# Fitting a nanobody to a methionine-rich patch on a copper-binding protein

Methionine is the signature residue of this site on a copper-binding protein from Burkholderiales. Several of these flexible, nonpolar side chains lie across its strands and loops, alongside lysines, aspartates and a glycine-containing loop.

Target sequence: MFSFFIRGLAIALLTLSTAFAQTTPIKPAASAASAPTAIEWVNGEITKLDAPRSRITLKHERIASIKMDAMTMPFKVKDKALLDGRKVGEKVQFVVRMDGGDLFITQLRSMP

Starting nanobody: EVQLVESGGGLVQAGGSLRLSCVASGIDISDSGLAWYRQPPGNERDWVATIFKSGTYYADSVKGRFTVSRDNAKNTLYLQMNSLEPEDTATYYCWDLSRKIWGQGTLVTVSS

In silico complex, binder last:
Amino acid sequence: MFSFFIRGLAIALLTLSTAFAQTTPIKPAASAASAPTAIEWVNGEITKLDAPRSRITLKHERIASIKMDAMTMPFKVKDKALLDGRKVGEKVQFVVRMDGGDLFITQLRSMP
Amino acid sequence: EVQLVESGGGLVQAGGSLRLSCVASGIDISDSGLAWYRQPPGNERDWVATIFKSGTYYADSVKGRFTVSRDNAKNTLYLQMNSLEPEDTATYYCWDLSRKIWGQGTLVTVSS
């Protein structure tokens, strides 16, 4: 003894379609001019020193000029004097150059 | 006259393997730093792996699955790609870090 009298009312919801033929302009990527000579100082932290082998290991930020991501890697140093007075944990800035298939540090300074 | 030409791309199922080659002409790769990059459809080029005379380095996304190597006698850089995933779908390029030259690219498509 339960009578459910539900009045069937179909409500059709019509959404008005607005024309959305808006195309975002696609700008062609401008080709970047090569920038040959600016000094690129890279930030890093000394994680290992091997002064007898003229090596320094750096946890470094991205090196944009050679498209290298942040990582920790060893570097060769041609001027061993750049390592004088350095210590593990020191935050530094450095410059690299590719030579003979390897990266070399050519300049090294303390980060302020 | 310096050219880098990639080959070995194609369609491969997920979990499969593929080996890419990059043949150099006009340079001697034994004295170069070389890298692999990839450009997924509609995206920028992403770093994959780098080979120096003294060592190799990999993006985290490919560590343990990809191996970069070279054969100096054939003037050729290789990328061995194992355990391929659909996210590895891209055009793969070789890059000379010293000369900042790109190859032409080879397409890799990984189907699920």

All structures and effects on binding described here come from computation, with nothing measured. Numbering is sequential along each chain and follows no antibody scheme.

In the starting model, the binder's framework residues Tyr37, Trp47 and Trp102, with Trp95 of CDR3, meet the target between Lys67 and Met71. Binder Phe52, Tyr57 and Leu97 lie against the methionines, while Asp31, Lys53 and Ser54 hydrogen-bond to target Gly101 or Asp102. Each trial modifies the incumbent, meaning the best design so far, and is judged against it.

## Trial 1: Phe52Trp/Ser98Met

Phe52Trp/Ser98Met ranks far worse than the starting design. Phe52 in CDR2 normally nestles among target Met68, Met73, Met98 and Leu103, while binder Ser98 in CDR3 only grazes target Met98. The variant cannot be placed reliably, so its contacts are unknown. Tryptophan may be too bulky here, but either change could be responsible.

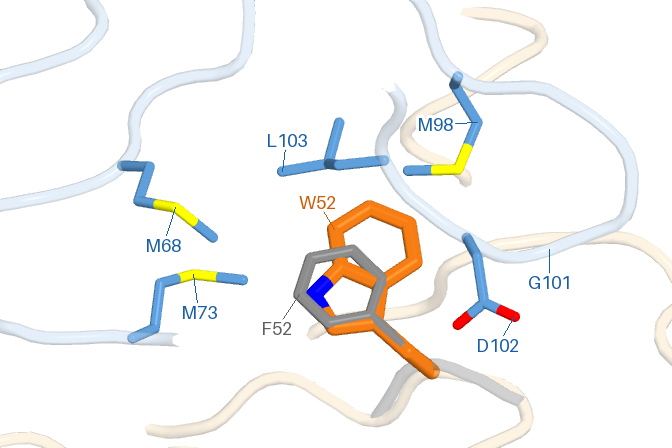
Phe52Trp overlaid on the earlier pose, with the old side chain gray, the new one orange, and target residues including Met68, Met73 and Leu103 blue. Dashes in these pictures mark polar contacts in a single prediction; the discussion ignores those that don't recur across predictions.

## Trial 2: Asp31Asn/Ser98Glu

Asp31Asn/Ser98Glu is predicted to bind more tightly and becomes the incumbent. Asn31 in CDR1 keeps the backbone hydrogen bond to target Gly101 and adds contact with Gly100. Binder Glu98 now rests against target Met98, which serine hardly reached. A neutral amide may suit the glycine loop, and glutamate's methylenes may suit methionine, though their contributions cannot be separated.

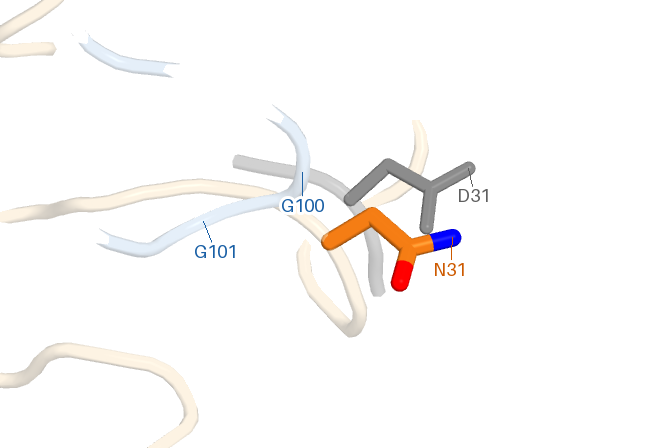
Asp31Asn beside target Gly100 and Gly101.

## Trial 3: Tyr57Phe

Tyr57Phe ranks worse. In the incumbent, this CDR2 tyrosine spans target Met71, Met73 and Pro74, whereas phenylalanine lets go of Met71. Only the hydroxyl has been removed, which suggests that it extends the side chain's reach or helps position the ring.

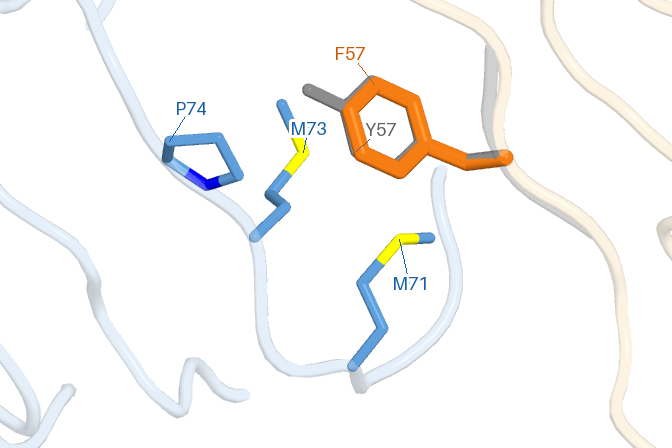
Tyr57Phe near target Met71, Met73 and Pro74, with the old binder overlaid on the new pose.

## Trial 4: Ser32Gly/Tyr57Gln

With Ser32Gly/Tyr57Gln, predicted binding is much weaker. Position 32 in CDR1 only brushes target Gly101, before and after. Gln57 retains target Met73 but loses Met71 and Pro74, and a new contact between binder Phe52 and target Asp102 does not compensate. Losing the ring is a plausible cause, although glycine could also loosen CDR1.

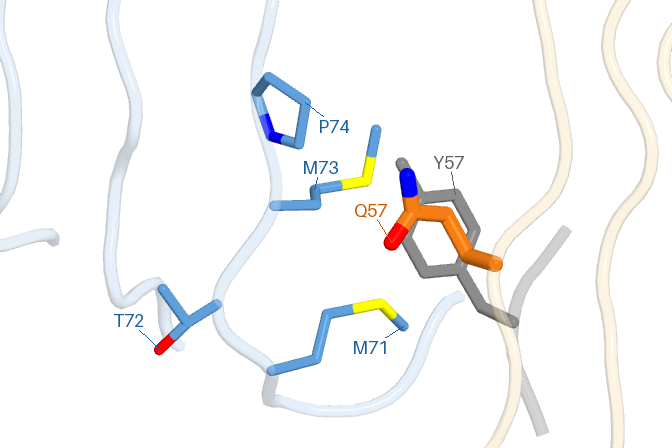
Tyr57Gln against the target stretch from Met71 to Pro74.

## Trial 5: Ser32Ile/Lys53Arg/Ser54Arg/Tyr57Phe

Together, these changes rank far worse. In CDR2, Arg54 replaces serine's hydrogen bonds to target Asp102 with a salt bridge, but also brings its positive charge up against target Lys76. Arg53 keeps the backbone bond to target Gly101 and adds contact with Asp102, while Ile32 and Phe57 keep their predecessors' partners. Charge repulsion may be adding to the cost already seen for Tyr57Phe.

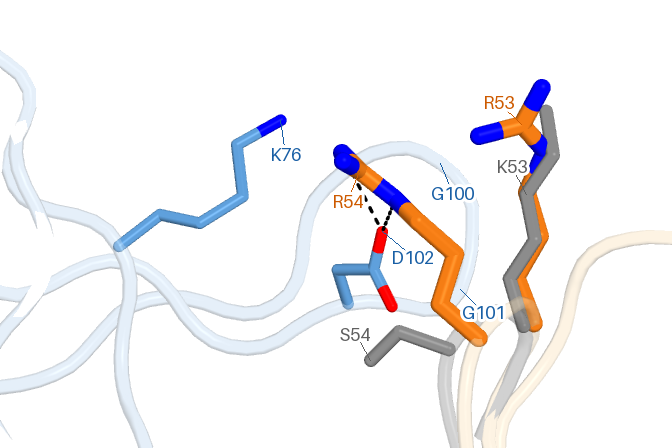
Lys53Arg/Ser54Arg near target Lys76, Gly101 and Asp102.

## Trial 6: Gly33Val/Phe52Leu/Ser54Arg/Leu97Met

This combination is predicted to bind far more weakly. Arg54 again pairs with target Asp102 while crowding Lys76. Leu52 holds target Leu103 but gives up the methionines, and Met97 in CDR3 keeps target Ile66 but loses Met98. Val33 in CDR1 does gain contact with target Met98 and Gly101. Repulsion and reduced nonpolar packing are both candidate explanations, and neither is isolated.

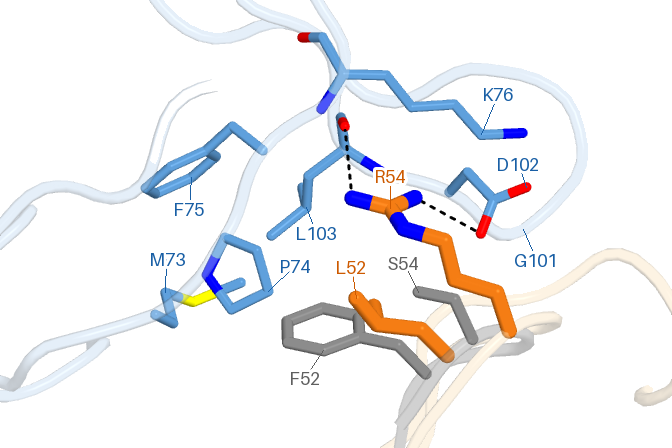
Phe52Leu/Ser54Arg with target residues including Met73, Lys76, Asp102 and Leu103.

## Trial 7: Tyr57Pro

The Tyr57Pro variant ranks worse than the incumbent. Proline touches target Met71 but no longer reaches Met73 or Pro74. Its compact ring probably cannot cover the same surface as tyrosine, and it also restricts the backbone.

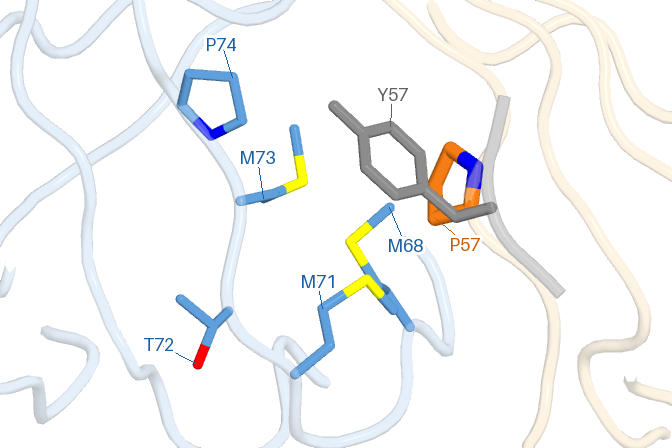
Tyr57Pro near target Met68, Met71, Met73 and Pro74.

## Trial 8: Glu98Val

Glu98Val weakens predicted binding. Both side chains lie against target Met98, so the contacts do not explain the difference. Valine branches at its beta carbon, next to the backbone, which might fit this part of CDR3 poorly.

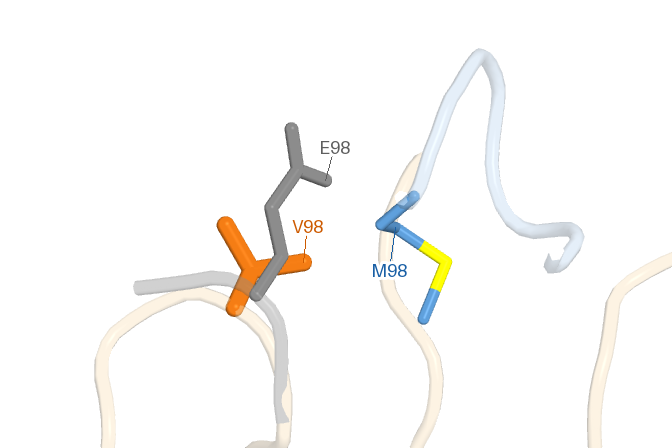
Binder Glu98Val beside target Met98.

## Trial 9: Glu98Ile

Glu98Ile ranks far worse. Contact with target Met98 again survives, but elsewhere binder Tyr57 loses target Met71. Isoleucine is also beta-branched, so an awkward local shape may disturb how the binder sits. Evidently a hydrophobic side chain is not automatically favored opposite methionine.

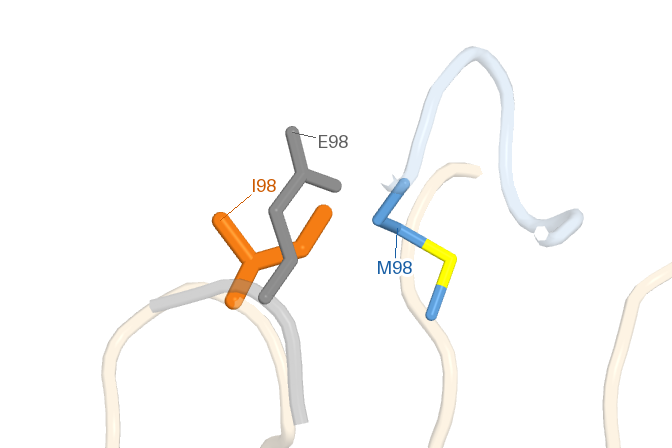
Binder Glu98Ile beside target Met98.

## Trial 10: Gly33Leu/Phe52Met/Lys53Gln/Glu98Asp

This set is predicted to bind more weakly. Leu33 gains packing against target Met98 and Gly101 through Leu103, but Met52 trades target Met68 and Met98 for Asp102. Gln53 retains only its backbone bond to target Gly101, and the shorter Asp98 scarcely reaches the target.

The whole binder also shifts. Its Tyr37 moves a hydrogen bond from the backbone of target Lys67 to that of Ile66, and its Trp47 gains target Lys67 and Met68. Binder Trp95 loses its bond to Ile66 and its contact with Lys67. With so much rearranged, no single cause stands out.

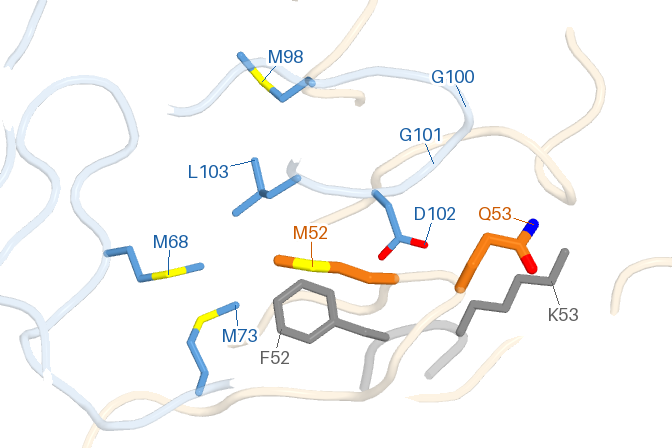
Phe52Met/Lys53Gln among target Met68, Met73, Met98 and Gly100 through Leu103.

## Trial 11: Ser32Thr/Lys53Tyr

Ser32Thr/Lys53Tyr ranks worse. Thr32 stays at the fringe of target Gly101. Tyr53 preserves lysine's interactions with that glycine, and adds packing and a backbone hydrogen bond to target Asp102. These apparent gains leave the result unexplained.

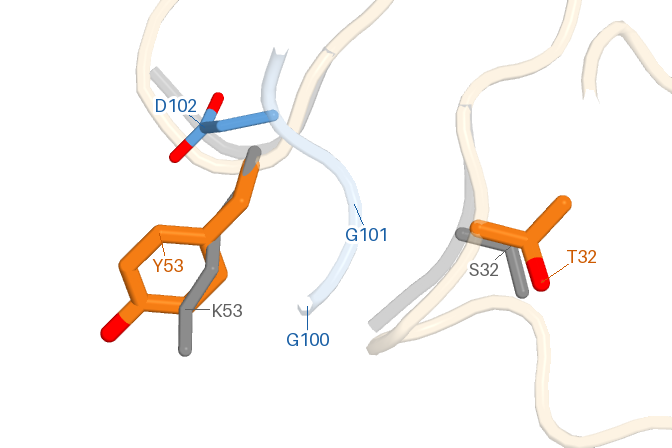
Ser32Thr/Lys53Tyr around target Gly100, Gly101 and Asp102.

## Trial 12: Tyr57Met

Predicted binding is far weaker with Tyr57Met. The new side chain keeps target Met73 but misses Met71 and Pro74, and binder Trp47 loses target Asp69. A flexible nonpolar chain seems a poor substitute for tyrosine's broad, rigid face.

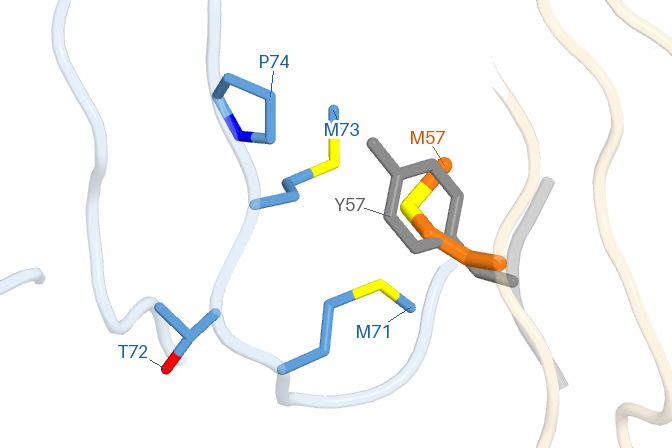
Tyr57Met alongside target Met71 through Pro74.

## Trial 13: Ser32Leu/Tyr57Phe/Leu97Met/Lys100Thr

These changes rank far worse, and no dependable complex emerges. In the incumbent, Ser32 is peripheral, as is Lys100 of CDR3, which skims target Ser65 and Ile66. Tyr57 and Leu97 sit directly on the nonpolar patch, making their replacement the likelier problem, though only Tyr57Phe has been tested alone.

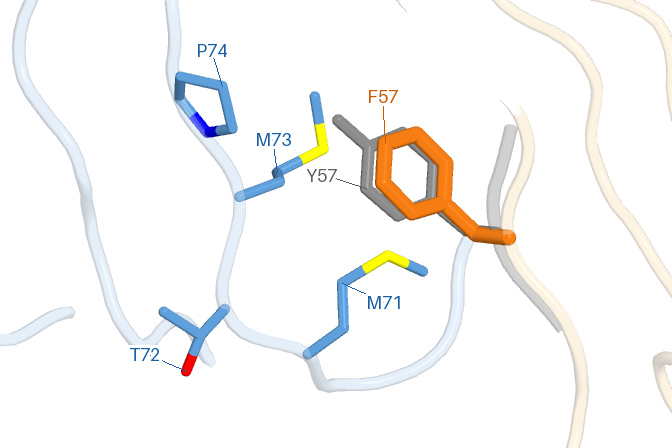
Tyr57Phe overlaid on the earlier pose, near target Met71 through Pro74.

## Trial 14: Phe52Tyr/Lys100Arg

Phe52Tyr/Lys100Arg is predicted to bind much more weakly, and its placement is uncertain. Arginine preserves the charge at a marginal position. Tyrosine would push a hydroxyl toward the target methionines and Leu103 that surround Phe52. Burying that group without a partner could be costly, but there are no trustworthy new contacts to confirm this.

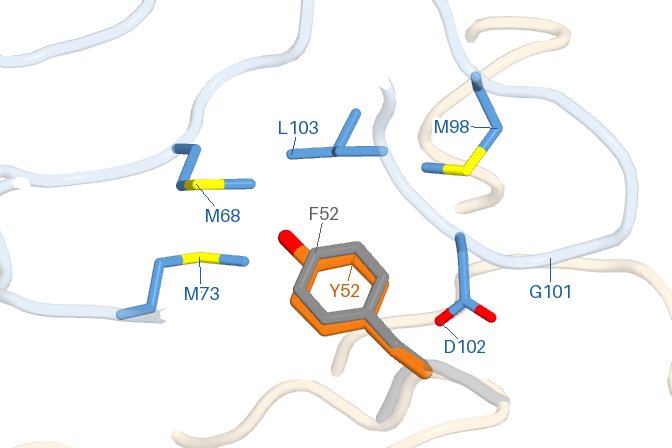
Phe52Tyr superposed on the earlier pose, among target Met68, Met73, Met98 and Leu103.

## Trial 15: Gly33Leu/Trp95Glu/Leu97Val/Lys100His

This variant ranks far worse, with no reliable binding geometry. The incumbent's Trp95 lies against target Ile66 and Lys67 and bonds to the Ile66 backbone, while its Leu97 bridges target Ile66 and Met98. Adding charge and shortening a side chain here may undermine CDR3 packing. The changes at the lightly engaged positions 33 and 100 could also contribute.

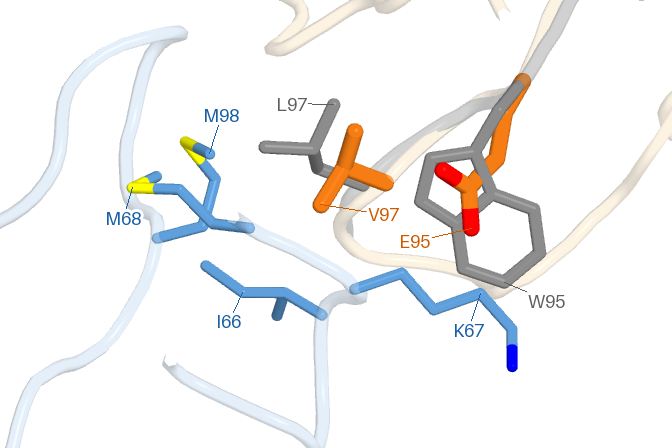
Trp95Glu/Leu97Val overlaid on the earlier pose, near target Ile66, Lys67, Met68 and Met98.

## Trial 16: Ser54Lys/Tyr57Trp

Much weaker binding is predicted for Ser54Lys/Tyr57Trp, whose position on the target is unresolved. Lysine replaces a small hydrogen-bonding partner of target Asp102 and could be repelled by target Lys76. Tryptophan may also fit poorly where tyrosine covered target Met71, Met73 and Pro74.

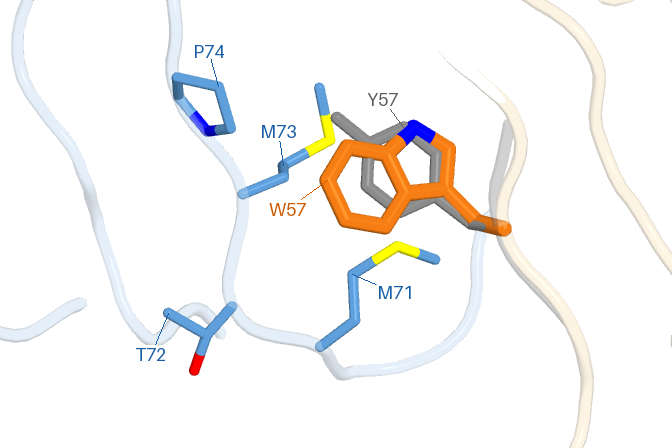
Tyr57Trp superposed on the earlier pose, beside target Met71 through Pro74.

## Trial 17: Trp95Met

Trp95Met ranks better and is carried forward. Met95 makes no persistent target contact, giving up tryptophan's hold on Ile66 and Lys67. Binder Tyr37 now leans on target Ile66 and bonds to its backbone instead of that of Lys67. Binder Trp47 picks up target Lys67 as binder Trp102 releases it. The benefit appears indirect: removing bulk may let the framework settle more favorably against this loop.

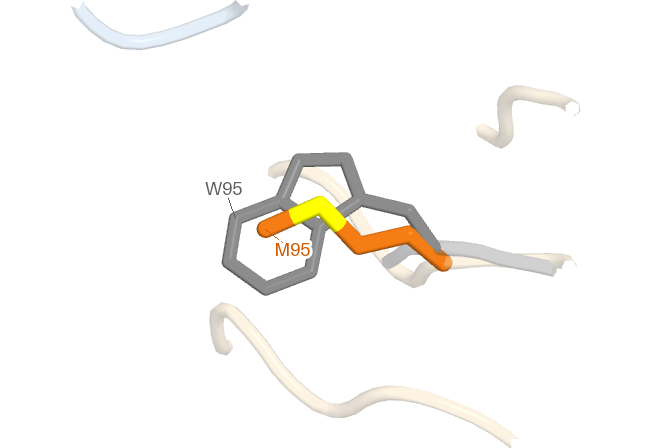
Trp95Met with the old binder overlaid on the new pose and no target residue near enough to draw.

## Trial 18: Asp28Thr/Ile29Val/Phe52Leu/Glu98Leu

This combination is predicted to bind more tightly and becomes the incumbent. CDR1 positions 28 and 29 make no lasting target contact, before or after. Leu52 keeps target Asp102 and Leu103 while losing Met68 and Met98.

Binder Leu98 maintains contact with target Met98 and removes a negative charge that, in the previous incumbent, sat near target Asp99. Relieving that repulsion without beta-branching is a plausible benefit, but no change is isolated. Phe52Leu also appeared in the much poorer variant of trial 6, so it may simply be tolerated here.

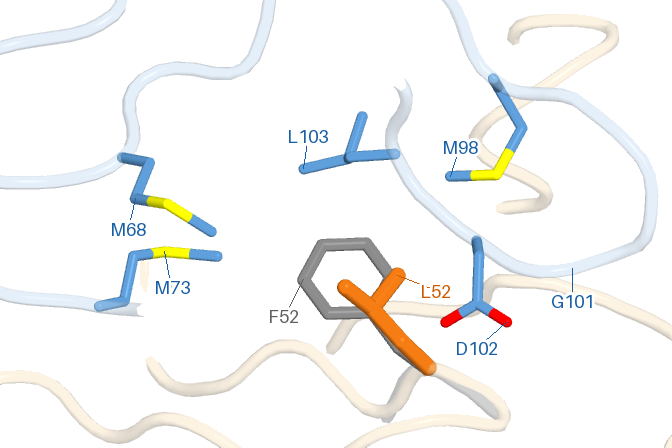
Phe52Leu among target Met68, Met73, Met98, Asp102 and Leu103.

## Trial 19: Tyr57Thr/Tyr58Phe/Leu97Asn/Leu98Phe

These changes rank far worse and yield no credible docked arrangement. Thr57 removes the ring covering target Met71, Met73 and Pro74, while Asn97 puts a polar amide where leucine met target Ile66 and Met98. Either could be damaging. Effects from binder position 58, which only skirted target Met71, or from a larger residue at 98 cannot be excluded.

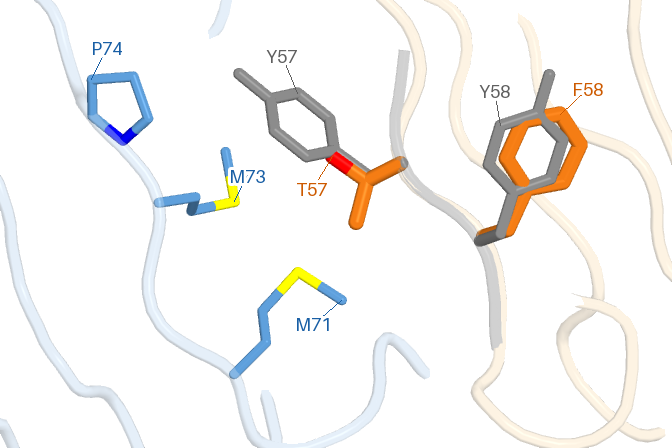
Tyr57Thr/Tyr58Phe overlaid on the earlier pose, near target Met71, Met73 and Pro74.

## The final design and what this target wants

The best design is the one from trial 18, which ranks far better than the start and has a confidently predicted interface. It carries Asp28Thr/Ile29Val/Asp31Asn/Phe52Leu/Trp95Met/Ser98Leu.

Final sequence: EVQLVESGGGLVQAGGSLRLSCVASGITVSNSGLAWYRQPPGNERDWVATILKSGTYYADSVKGRFTVSRDNAKNTLYLQMNSLEPEDTATYYCMDLLRKIWGQGTLVTVSS

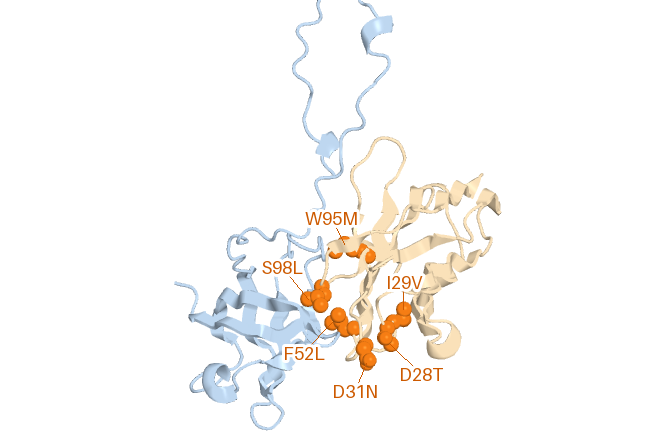
The final complex, with the target pale blue, the binder pale orange and side chains that differ from the start as orange spheres.

The predictions favor closely fitted coverage of the methionine patch. The clearest preference is for binder Tyr57 over target Met71, Met73 and Pro74, since every variant replacing it ranks worse. Binder Leu97 and Leu98 cover target Met98, with Leu97 also reaching Ile66. Position 52 accommodates phenylalanine or, in the final context, leucine against target Leu103.

On one flank, the favored design uses framework aromatics Tyr37 and Trp47 along target Ile66 through Met71, with Thr50 against target Met68 and methionine preferred to tryptophan at 95. On the other, the backbone of binder Lys53 bonds to target Gly101, and the small, polar Ser54 bonds to target Asp102.

The predictions argue against valine or isoleucine at binder position 98. More tentatively, because these changes came in combinations, they disfavor positive charge at 54 near target Lys76, larger aromatics at 52, and replacing Ser32 or Leu97.